# A nanobody against a Pseudomonas DUF7673 protein

How does a binder grip a surface that offers acids, bases and aromatic rings side by side? That was the chemical problem on this DUF7673 family protein from Pseudomonas. Charged groups give up water reluctantly, and a loop that reaches for one can land beside another of the opposite sign. Every structure and binding effect here was computed, and none was measured in a laboratory.

The target sequence: MKYSLCHALAEVFDYQQRRPAAVAAGKAALERLYPVALGHSGQSEVIGNFLLGLYDGDRHRFNLTQLRRLDLALFDDCMLVLAMDYLPEVEIHERIPGNDSIWRQLHEQWDNKAVTS

The starting nanobody: QVQLQESGGGLEQAGDSLRLSCAASGLTSDLKVSGWFRQAPGKEREFVAYIKLLDGYAYYTNSVKGRFTISRDNAKNTVYLQMNSLKPEDTAVYYCARSISSSGPILPEDYDYWGQGTQVTVSS

Folding the sequences together gives this model.
């Protein structure tokens, strides 16, 4: 099967047309996720570690199998955030208002707690 | 060993400008981001700006956007913070820092090396 330059250009163009909607959906999902991450449930822990992993994946490794613990709506929101973060025009922590206060709280709640085996 | 040395702090009047420098020495090739933080008396150390050393992408806390500019000179292994339109609220000890992280972290805990700090005082 021969991959053509016309197909590659059409795929890039189509993605670029869909990109603004993906960013809008990801921002909305992020707004739903971070208040949950600041809670104290088992799902709060998963989402908190998920967001810290996106904040700084070099330092905060996230166990992908923890996503299995989420309600479907929360899982879908994590997928929307990942789709947005695929092209890092800005960092995820630059998309949430209140720059360091939310991320400081996430760090205090989840970064000092080892991901249990 | 990595060492960071700030310079350029001092006493200024509101509306004046000041340029801070941060010279790095030692094995810095794995340090991908340089940041500036500040700490006012009785307050926690807060993020001011970072710069990604590879491509020069810069990000600023909201209170300094449009007034402060972070820049780098990779040949001199030096990062600068140009502070214009200074306000009394900018009074703090300013620290430069470097991180191995490529994502441009904004929390002090995610920076690996720190300078000793330089005092900036802005009188009204």
């Amino acid at each position: 099967m021969k991959y053509s330059l016309c197909h590659a250009l059409a795929e890039v163009f189509d993605y670029q047309q869909r990109r603004p909607a993906a960013v809008a959906a990801g921002k909305a999902a992020l707004e739903r996720l971070y208040p949950v991450a600041l809670g104290h449930s088992g799902q709060s822990e998963v989402i908190g570690n998920f967001l810290l992993g996106l904040y700084d994946g070099d330092r905060h490794r996230f166990n992908l199998t923890q996503l299995r613990r989420l309600d479907l709506a929360l899982f879908d929101d994590c997928m929307l955030v990942l789709a947005m973060d695929y092209l890092p025009e800005v960092e995820i922590h630059e998309r949430i208002p209140g720059n360091d206060s939310i991320w400081r709280q996430l760090h205090e709640q989840w970064d000092n707690k080892a991901v249990t085996s | 060993q990595v060492q960071l040395q700030e310079s350029g702090g001092g006493l200024e009047q509101a509306g004046d400008s000041l340029r801070l420098s941060c010279a790095a020495s030692g094995l810095t090739s794995d340090l991908k981001v340089s940041g500036w933080f500040r700490q006012a008396p009785g307050k926690e150390r807060e993020f001011v700006a970072y710069i990604k050393l590879l491509d020069g992408y810069a990000y600023y806390t909201n209170s300094v956007k449009g007034r402060f500019t972070i820049s780098r000179d990779n040949a001199k292994n030096t990062v600068y913070l140009q502070m214009n339109s200074l306000k009394p609220e900018d009074t703090a000890v300013y620290y430069c820092a470097r991180s191995i992280s490529s994502s441009g972290p904004i929390l002090p805990e995610d920076y690996d090396y720190w300078g000793q700090g330089t005092q900036v005082t802005v009188s009204s």

Numbering runs sequentially along each chain, without an antibody scheme. In the starting model, the binder's CDR2 loop faced the target's Glu91 and Glu94. Its CDR3 loop lay along the target's Tyr55, Asp56, Asp58 and Arg59, and reached a helix bearing Trp103, Arg104 and His107. All substitutions were in the binder, and each mutant was built on the running best and compared with it.

## CDR3 around the target's Tyr55

The first mutant changed isoleucine 100 to glutamate, serine 101 to asparagine and leucine 107 to glutamine. Ile100 had grazed the target's Arg59, Ser101 had hydrogen-bonded to its Asp56, and Leu107 had rested against its Tyr55, Trp103, Arg104 and His107. Once these substitutions were introduced, the predicted interaction weakened sharply. No reliable pose emerged. A polar amide may have suited that largely aromatic patch poorly, although the other substitutions could share the blame.

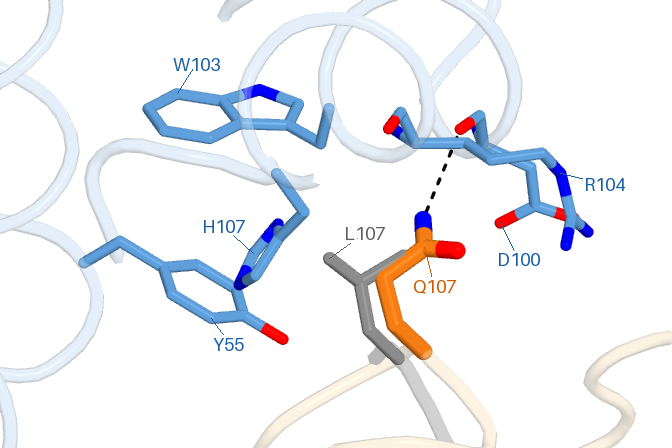
Leucine 107 to glutamine near the target's Tyr55, Trp103, Arg104 and His107, with the old side chain gray, the new one orange and target residues blue. Dashes in these pictures mark polar contacts in a single prediction; the text counts only contacts that most of the models share.

Next came proline 105 to arginine, leucine 107 to serine and aspartate 110 to phenylalanine. All three old residues had touched the target's Tyr55, and Asp110 had also made a salt bridge with its Arg59 and a hydrogen bond to its His60. The computed binding call was a large loss. The binder found no clear placement, plausibly because it gave up nonpolar bulk and a charge pair together.

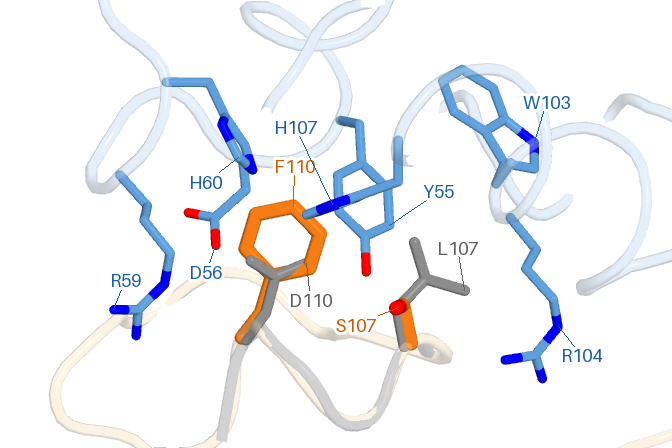
Aspartate 110 to phenylalanine and leucine 107 to serine, laid onto the earlier pose, near the target's Tyr55, Arg59 and Trp103.

## Both loops, from the target's Glu94 to its Arg59

Another mutant combined tyrosine 59 to tryptophan, proline 105 to aspartate and aspartate 112 to glycine. Tyr59 had lain against the target's Glu94 and hydrogen-bonded to its Asn99, Pro105 had leaned on its Tyr55, and Asp112 had paired with its Arg59. This combination seemed strongly unfavorable to predicted binding. The pose was uncertain, and with three contacts altered, no single cause could be assigned.

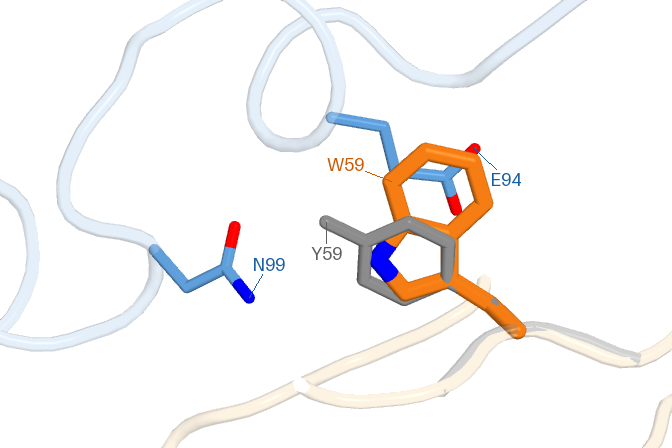
Tyrosine 59 to tryptophan, laid onto the earlier pose, beside the target's Glu94 and Asn99.

We then had tyrosine 59 to phenylalanine, leucine 107 to tryptophan and aspartate 110 to threonine. The old residues had met the target's Asn99, Trp103 and Arg59, respectively. For this mutant, the predicted affinity declined steeply. No dependable pose remained. Phenylalanine lacked the hydroxyl, threonine lacked the charge, and tryptophan may have been too bulky for leucine's place.

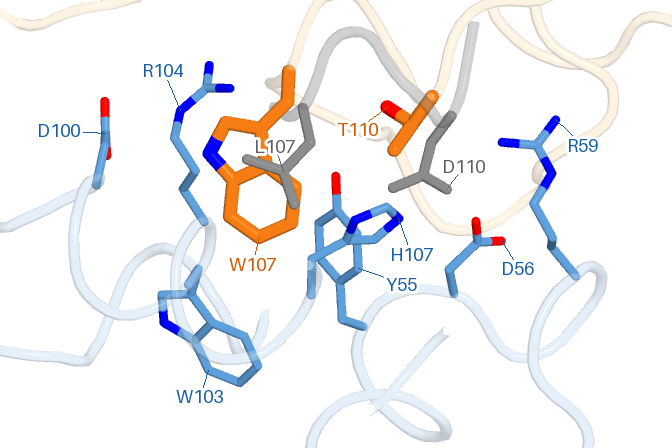
Leucine 107 to tryptophan and aspartate 110 to threonine near the target's Tyr55, Arg59, Trp103 and Arg104.

The next changes were tyrosine 59 to glycine, removing the ring beside the target's Glu94, and serine 99 to lysine, where the serine had only brushed the target's Arg59. The modelled hold became looser. Lys99 formed a salt bridge with the target's Asp56, but Gly59 made no lasting contact, the binder's Tyr57 stopped packing on the target's Glu94, and CDR3 hydrogen bonds rearranged. The new charge pair apparently could not pay for what was lost.

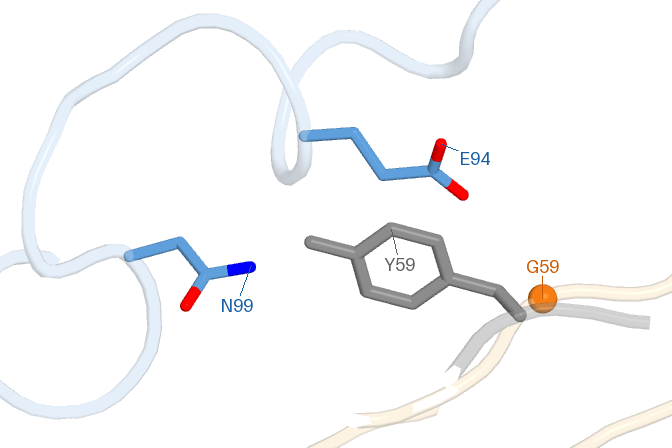
Tyrosine 59 to glycine beside the target's Glu94 and Asn99.

Tyrosine 57 to isoleucine came with serine 101 to alanine and leucine 107 to threonine. Tyr57 and Ser101 had hydrogen-bonded to the target's Glu94 and Asp56, respectively, while Leu107 had sat against its helix. With these in place, the predicted interaction weakened greatly. There was no trustworthy pose, perhaps because two acids lost their hydroxyl partners as the packing side chain shrank.

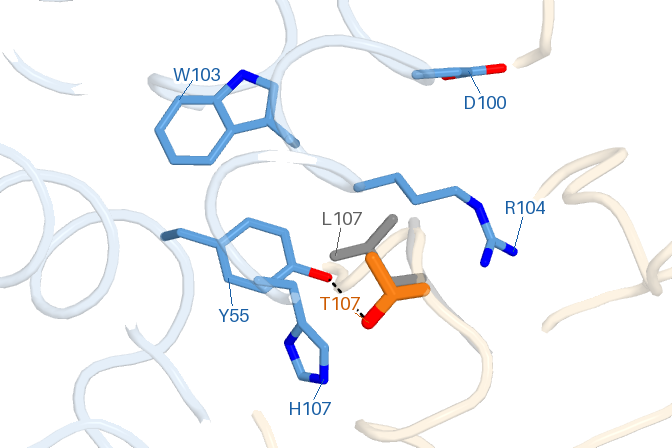
Leucine 107 to threonine among the target's Tyr55, Trp103, Arg104 and His107.

Then came serine 103 to arginine and aspartate 110 to tryptophan. Ser103 had hydrogen-bonded to the backbone of the target's Tyr55, and Asp110 to its side chain. The predicted call was a heavy loss. The complex did not settle, and I suspect that two large residues crowded places where short polar ones had fitted.

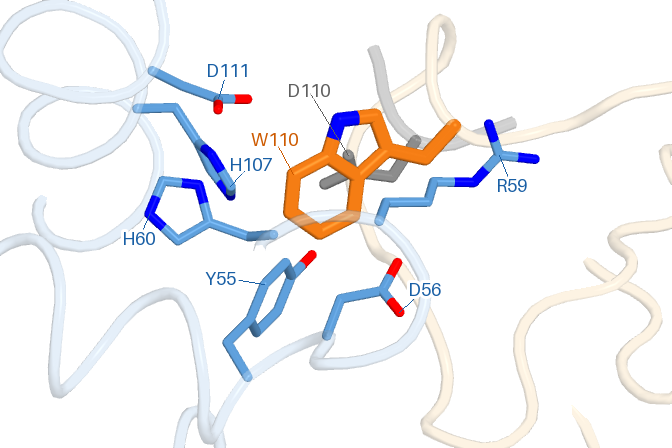
Aspartate 110 to tryptophan near the target's Tyr55, Asp56, Arg59 and His60.

The following mutant carried tyrosine 50 to asparagine, serine 103 to glutamate and isoleucine 106 to threonine. Tyr50 had hydrogen-bonded to the target's Glu94, Ser103 to its Tyr55 backbone, and Ile106 had nestled against its His93, Asn99 and Asp100. The set appeared highly unfavorable to computed binding. No pose was convincing. Glutamate may have been repelled by nearby target acids, while the other substitutions shortened a donor and reduced nonpolar surface.

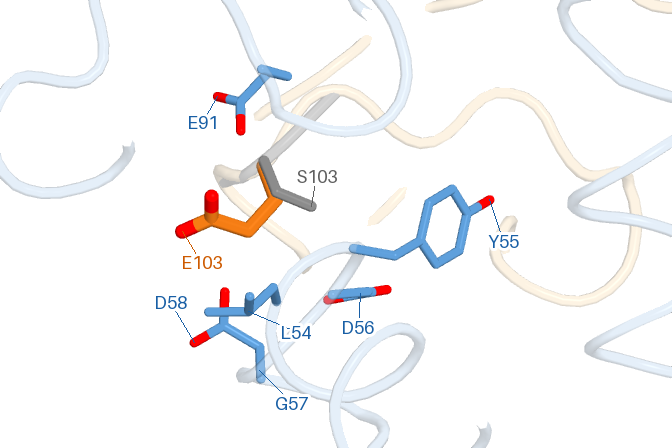
Serine 103 to glutamate, laid onto the earlier pose, near the target's Tyr55, Asp56, Asp58 and Glu91.

Tyrosine 57 to serine was paired with aspartate 110 to valine, replacing partners of the target's Glu94 and Arg59. Here the expected affinity fell a long way. The binder's position was again unresolved. Serine was probably too short to reach the glutamate, and valine could not form a salt bridge.

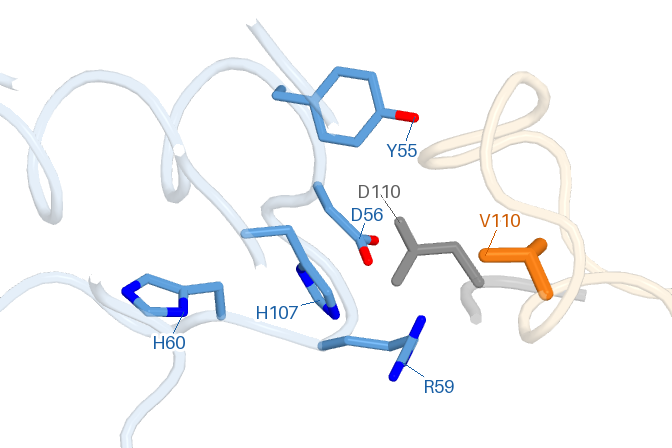
Aspartate 110 to valine near the target's Tyr55, Asp56, Arg59 and His60.

## The target's Glu91 and Glu94, and the CDR3 turn

Now consider lysine 52 to arginine with proline 105 to leucine. Lys52 had formed a salt bridge with the target's Glu91, and Pro105 had packed against its Tyr55. The predicted hold was much looser. Both new side chains merely skimmed those partners, and the binder's Ser101 and Ser102 lost their hydrogen bonds to the target's Asp56 and Asp58. Other contacts appeared, suggesting that the turn had shifted into a poorer fit.

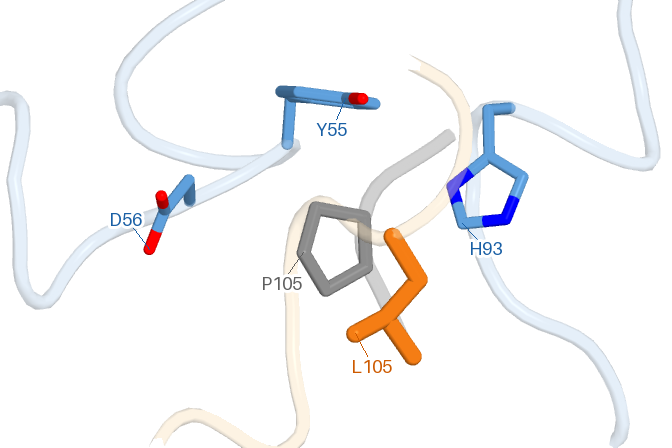
Proline 105 to leucine near the target's Tyr55, Asp56 and His93.

Next were aspartate 55 to threonine and tyrosine 57 to arginine. The binder's Asp55 had made no steady contact, whereas Tyr57 had packed against and hydrogen-bonded to the target's Glu94. Once both were introduced, the predicted interaction strengthened, and this mutant became the running best. Arg57 formed a salt bridge with the target's Glu94 and a hydrogen bond to its Glu89 backbone, while Thr55 still made no steady contact. A long, positive donor plausibly suited this acidic patch, but removing the aspartate's negative charge may also have helped.

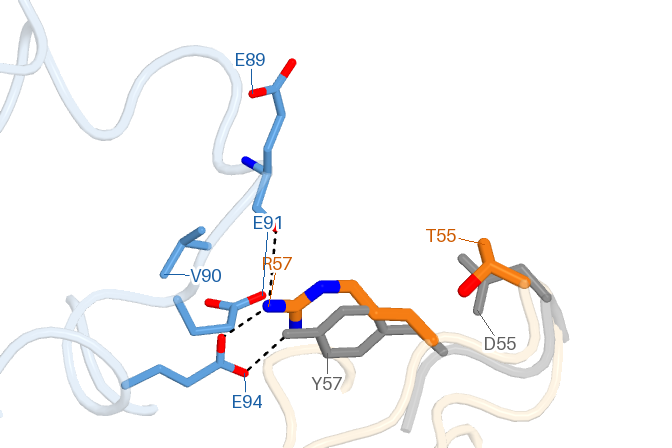
Tyrosine 57 to arginine and aspartate 55 to threonine near the target's Glu89, Glu91 and Glu94.

On that background came lysine 52 to arginine and isoleucine 106 to leucine. Lys52 had paired with the target's Glu91, and Ile106 had packed among its Tyr55, His93, Asp100 and Trp103. The computed call was a loss. Yet Arg52 bridged to both target glutamates, and Leu106 kept the same neighbors, so the contacts did not explain the result.

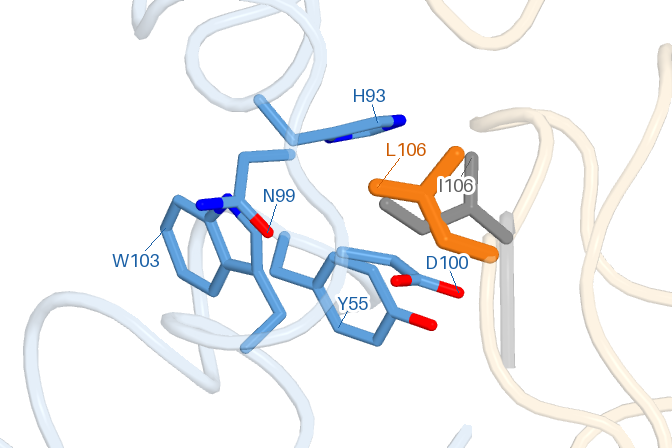
Isoleucine 106 to leucine among the target's Tyr55, His93, Asp100 and Trp103.

Lysine 52 to arginine, at the contact with the target's Glu91, was then combined with serine 103 to glycine. Ser103 had hydrogen-bonded to the target's His93 and Tyr55 backbone. This pair seemed very unfavorable to predicted binding. No reliable pose formed, possibly because the turn lost a hydroxyl anchor without finding a replacement.

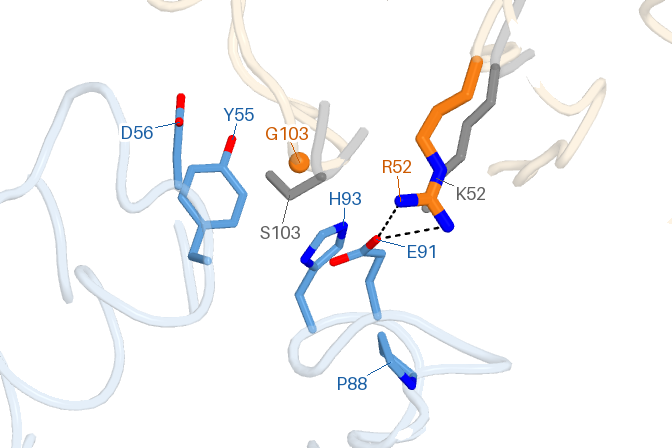
Serine 103 to glycine and lysine 52 to arginine near the target's Tyr55, Glu91 and His93.

Another mutant changed tyrosine 59 to arginine and proline 108 to glutamate. Tyr59 had rested on the target's Glu94, and Pro108 had scarcely touched its Arg104. For this one, the modelled affinity declined sharply. Arg59 of the binder lay against Glu94 without a salt bridge, and Glu108 found no steady partner. The binder's Pro105 and Ile106 lost packing on the target's Tyr55 and Trp103, respectively, hinting that Pro108 had helped shape the loop.

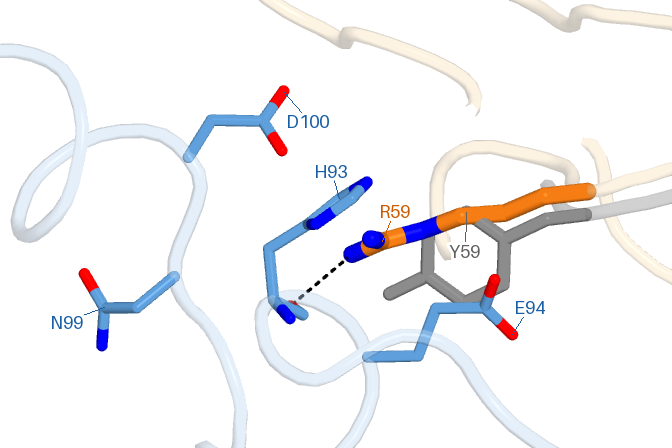
Tyrosine 59 to arginine near the target's His93, Glu94, Asn99 and Asp100.

Then came lysine 52 to arginine, serine 103 to glycine and proline 105 to glycine. Lys52 had met the target's Glu91, Ser103 its Tyr55 and His93, and Pro105 its Tyr55. The predicted hold became tighter, making this the running best. Arg52 kept the salt bridge, Gly103 made only glancing contact, and the Gly105 backbone hydrogen-bonded to the target's Tyr55. The binder's Tyr50 gained contact with the target's His93 and Arg57 with its Glu91, although Leu107 let go of Tyr55.

The other two substitutions had fared badly as a pair, so Gly105 made the difference in this background. Unlike proline, glycine has a backbone NH and bends freely, which may have let the turn settle.

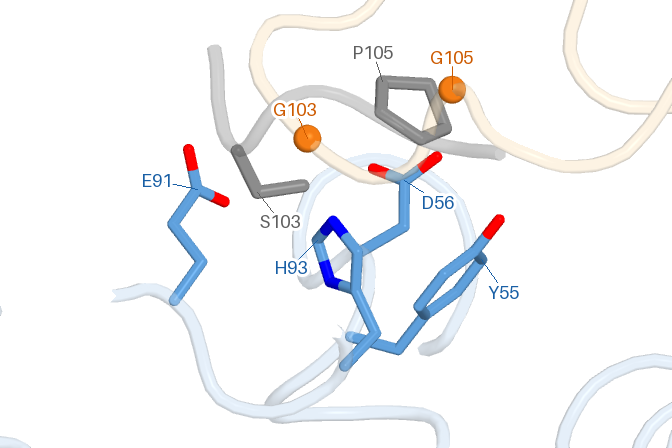
Serine 103 to glycine and proline 105 to glycine near the target's Tyr55, Asp56, Glu91 and His93.

Tyrosine 59 to phenylalanine was next joined by glycine 105 to glutamate. Tyr59 had packed on the target's Glu94, and the Gly105 backbone had bonded to its Tyr55. With these substitutions, the predicted interaction weakened drastically. No credible pose remained. An acid near the target's Asp56 may have disturbed the turn, though the missing hydroxyl could also have mattered.

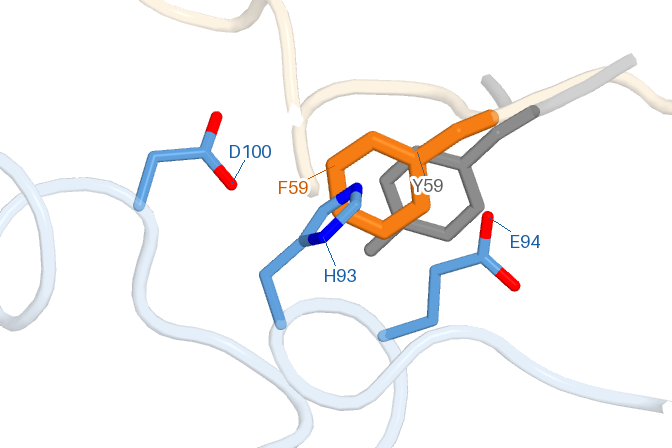
Tyrosine 59 to phenylalanine near the target's His93, Glu94 and Asp100.

## The whole interface

The best design overall carried lysine 52 to arginine, aspartate 55 to threonine, tyrosine 57 to arginine, serine 103 to glycine and proline 105 to glycine. It was predicted to bind far better than the start, with moderate confidence in its modelled interface.

Its sequence: QVQLQESGGGLEQAGDSLRLSCAASGLTSDLKVSGWFRQAPGKEREFVAYIRLLTGRAYYTNSVKGRFTISRDNAKNTVYLQMNSLKPEDTAVYYCARSISSGGGILPEDYDYWGQGTQVTVSS

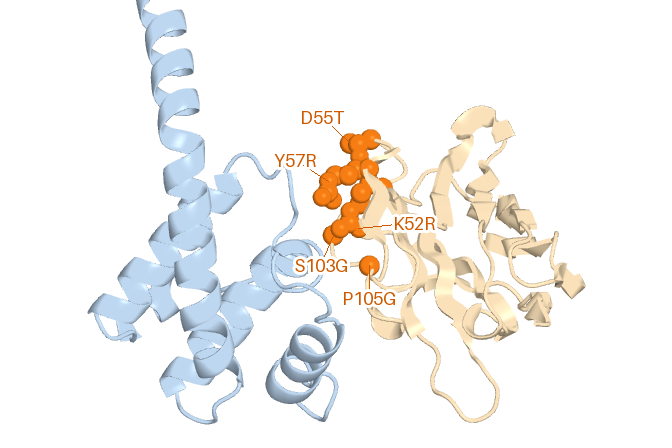
The final complex, with the target pale blue, the binder pale orange and side chains that differ from the start as orange spheres.

So what did this target want? In CDR2, the predictions favored positive charge facing the target's Glu91 and Glu94, supplied by Arg57 and Arg52, with Tyr50 and Tyr59 alongside. Arg52 was never shown to help alone. In CDR3, they favored serines at 101 and 102 for the target's Asp56 and Asp58, and glycines at 103 to 105 for a close backbone approach to its Tyr55. Aliphatic Ile106 and Leu107 packed around the target's Trp103, while the binder's Glu109 paired with the target's Arg104, and Asp110 and Asp112 met its Arg59.

Because substitutions came in groups, the warnings were less certain for any one position. The predictions argued against bulky or charged residues at binder positions 103 and 105, against replacing Tyr59, Leu107 or Asp110, and against gaining a salt bridge at the expense of the surrounding fit.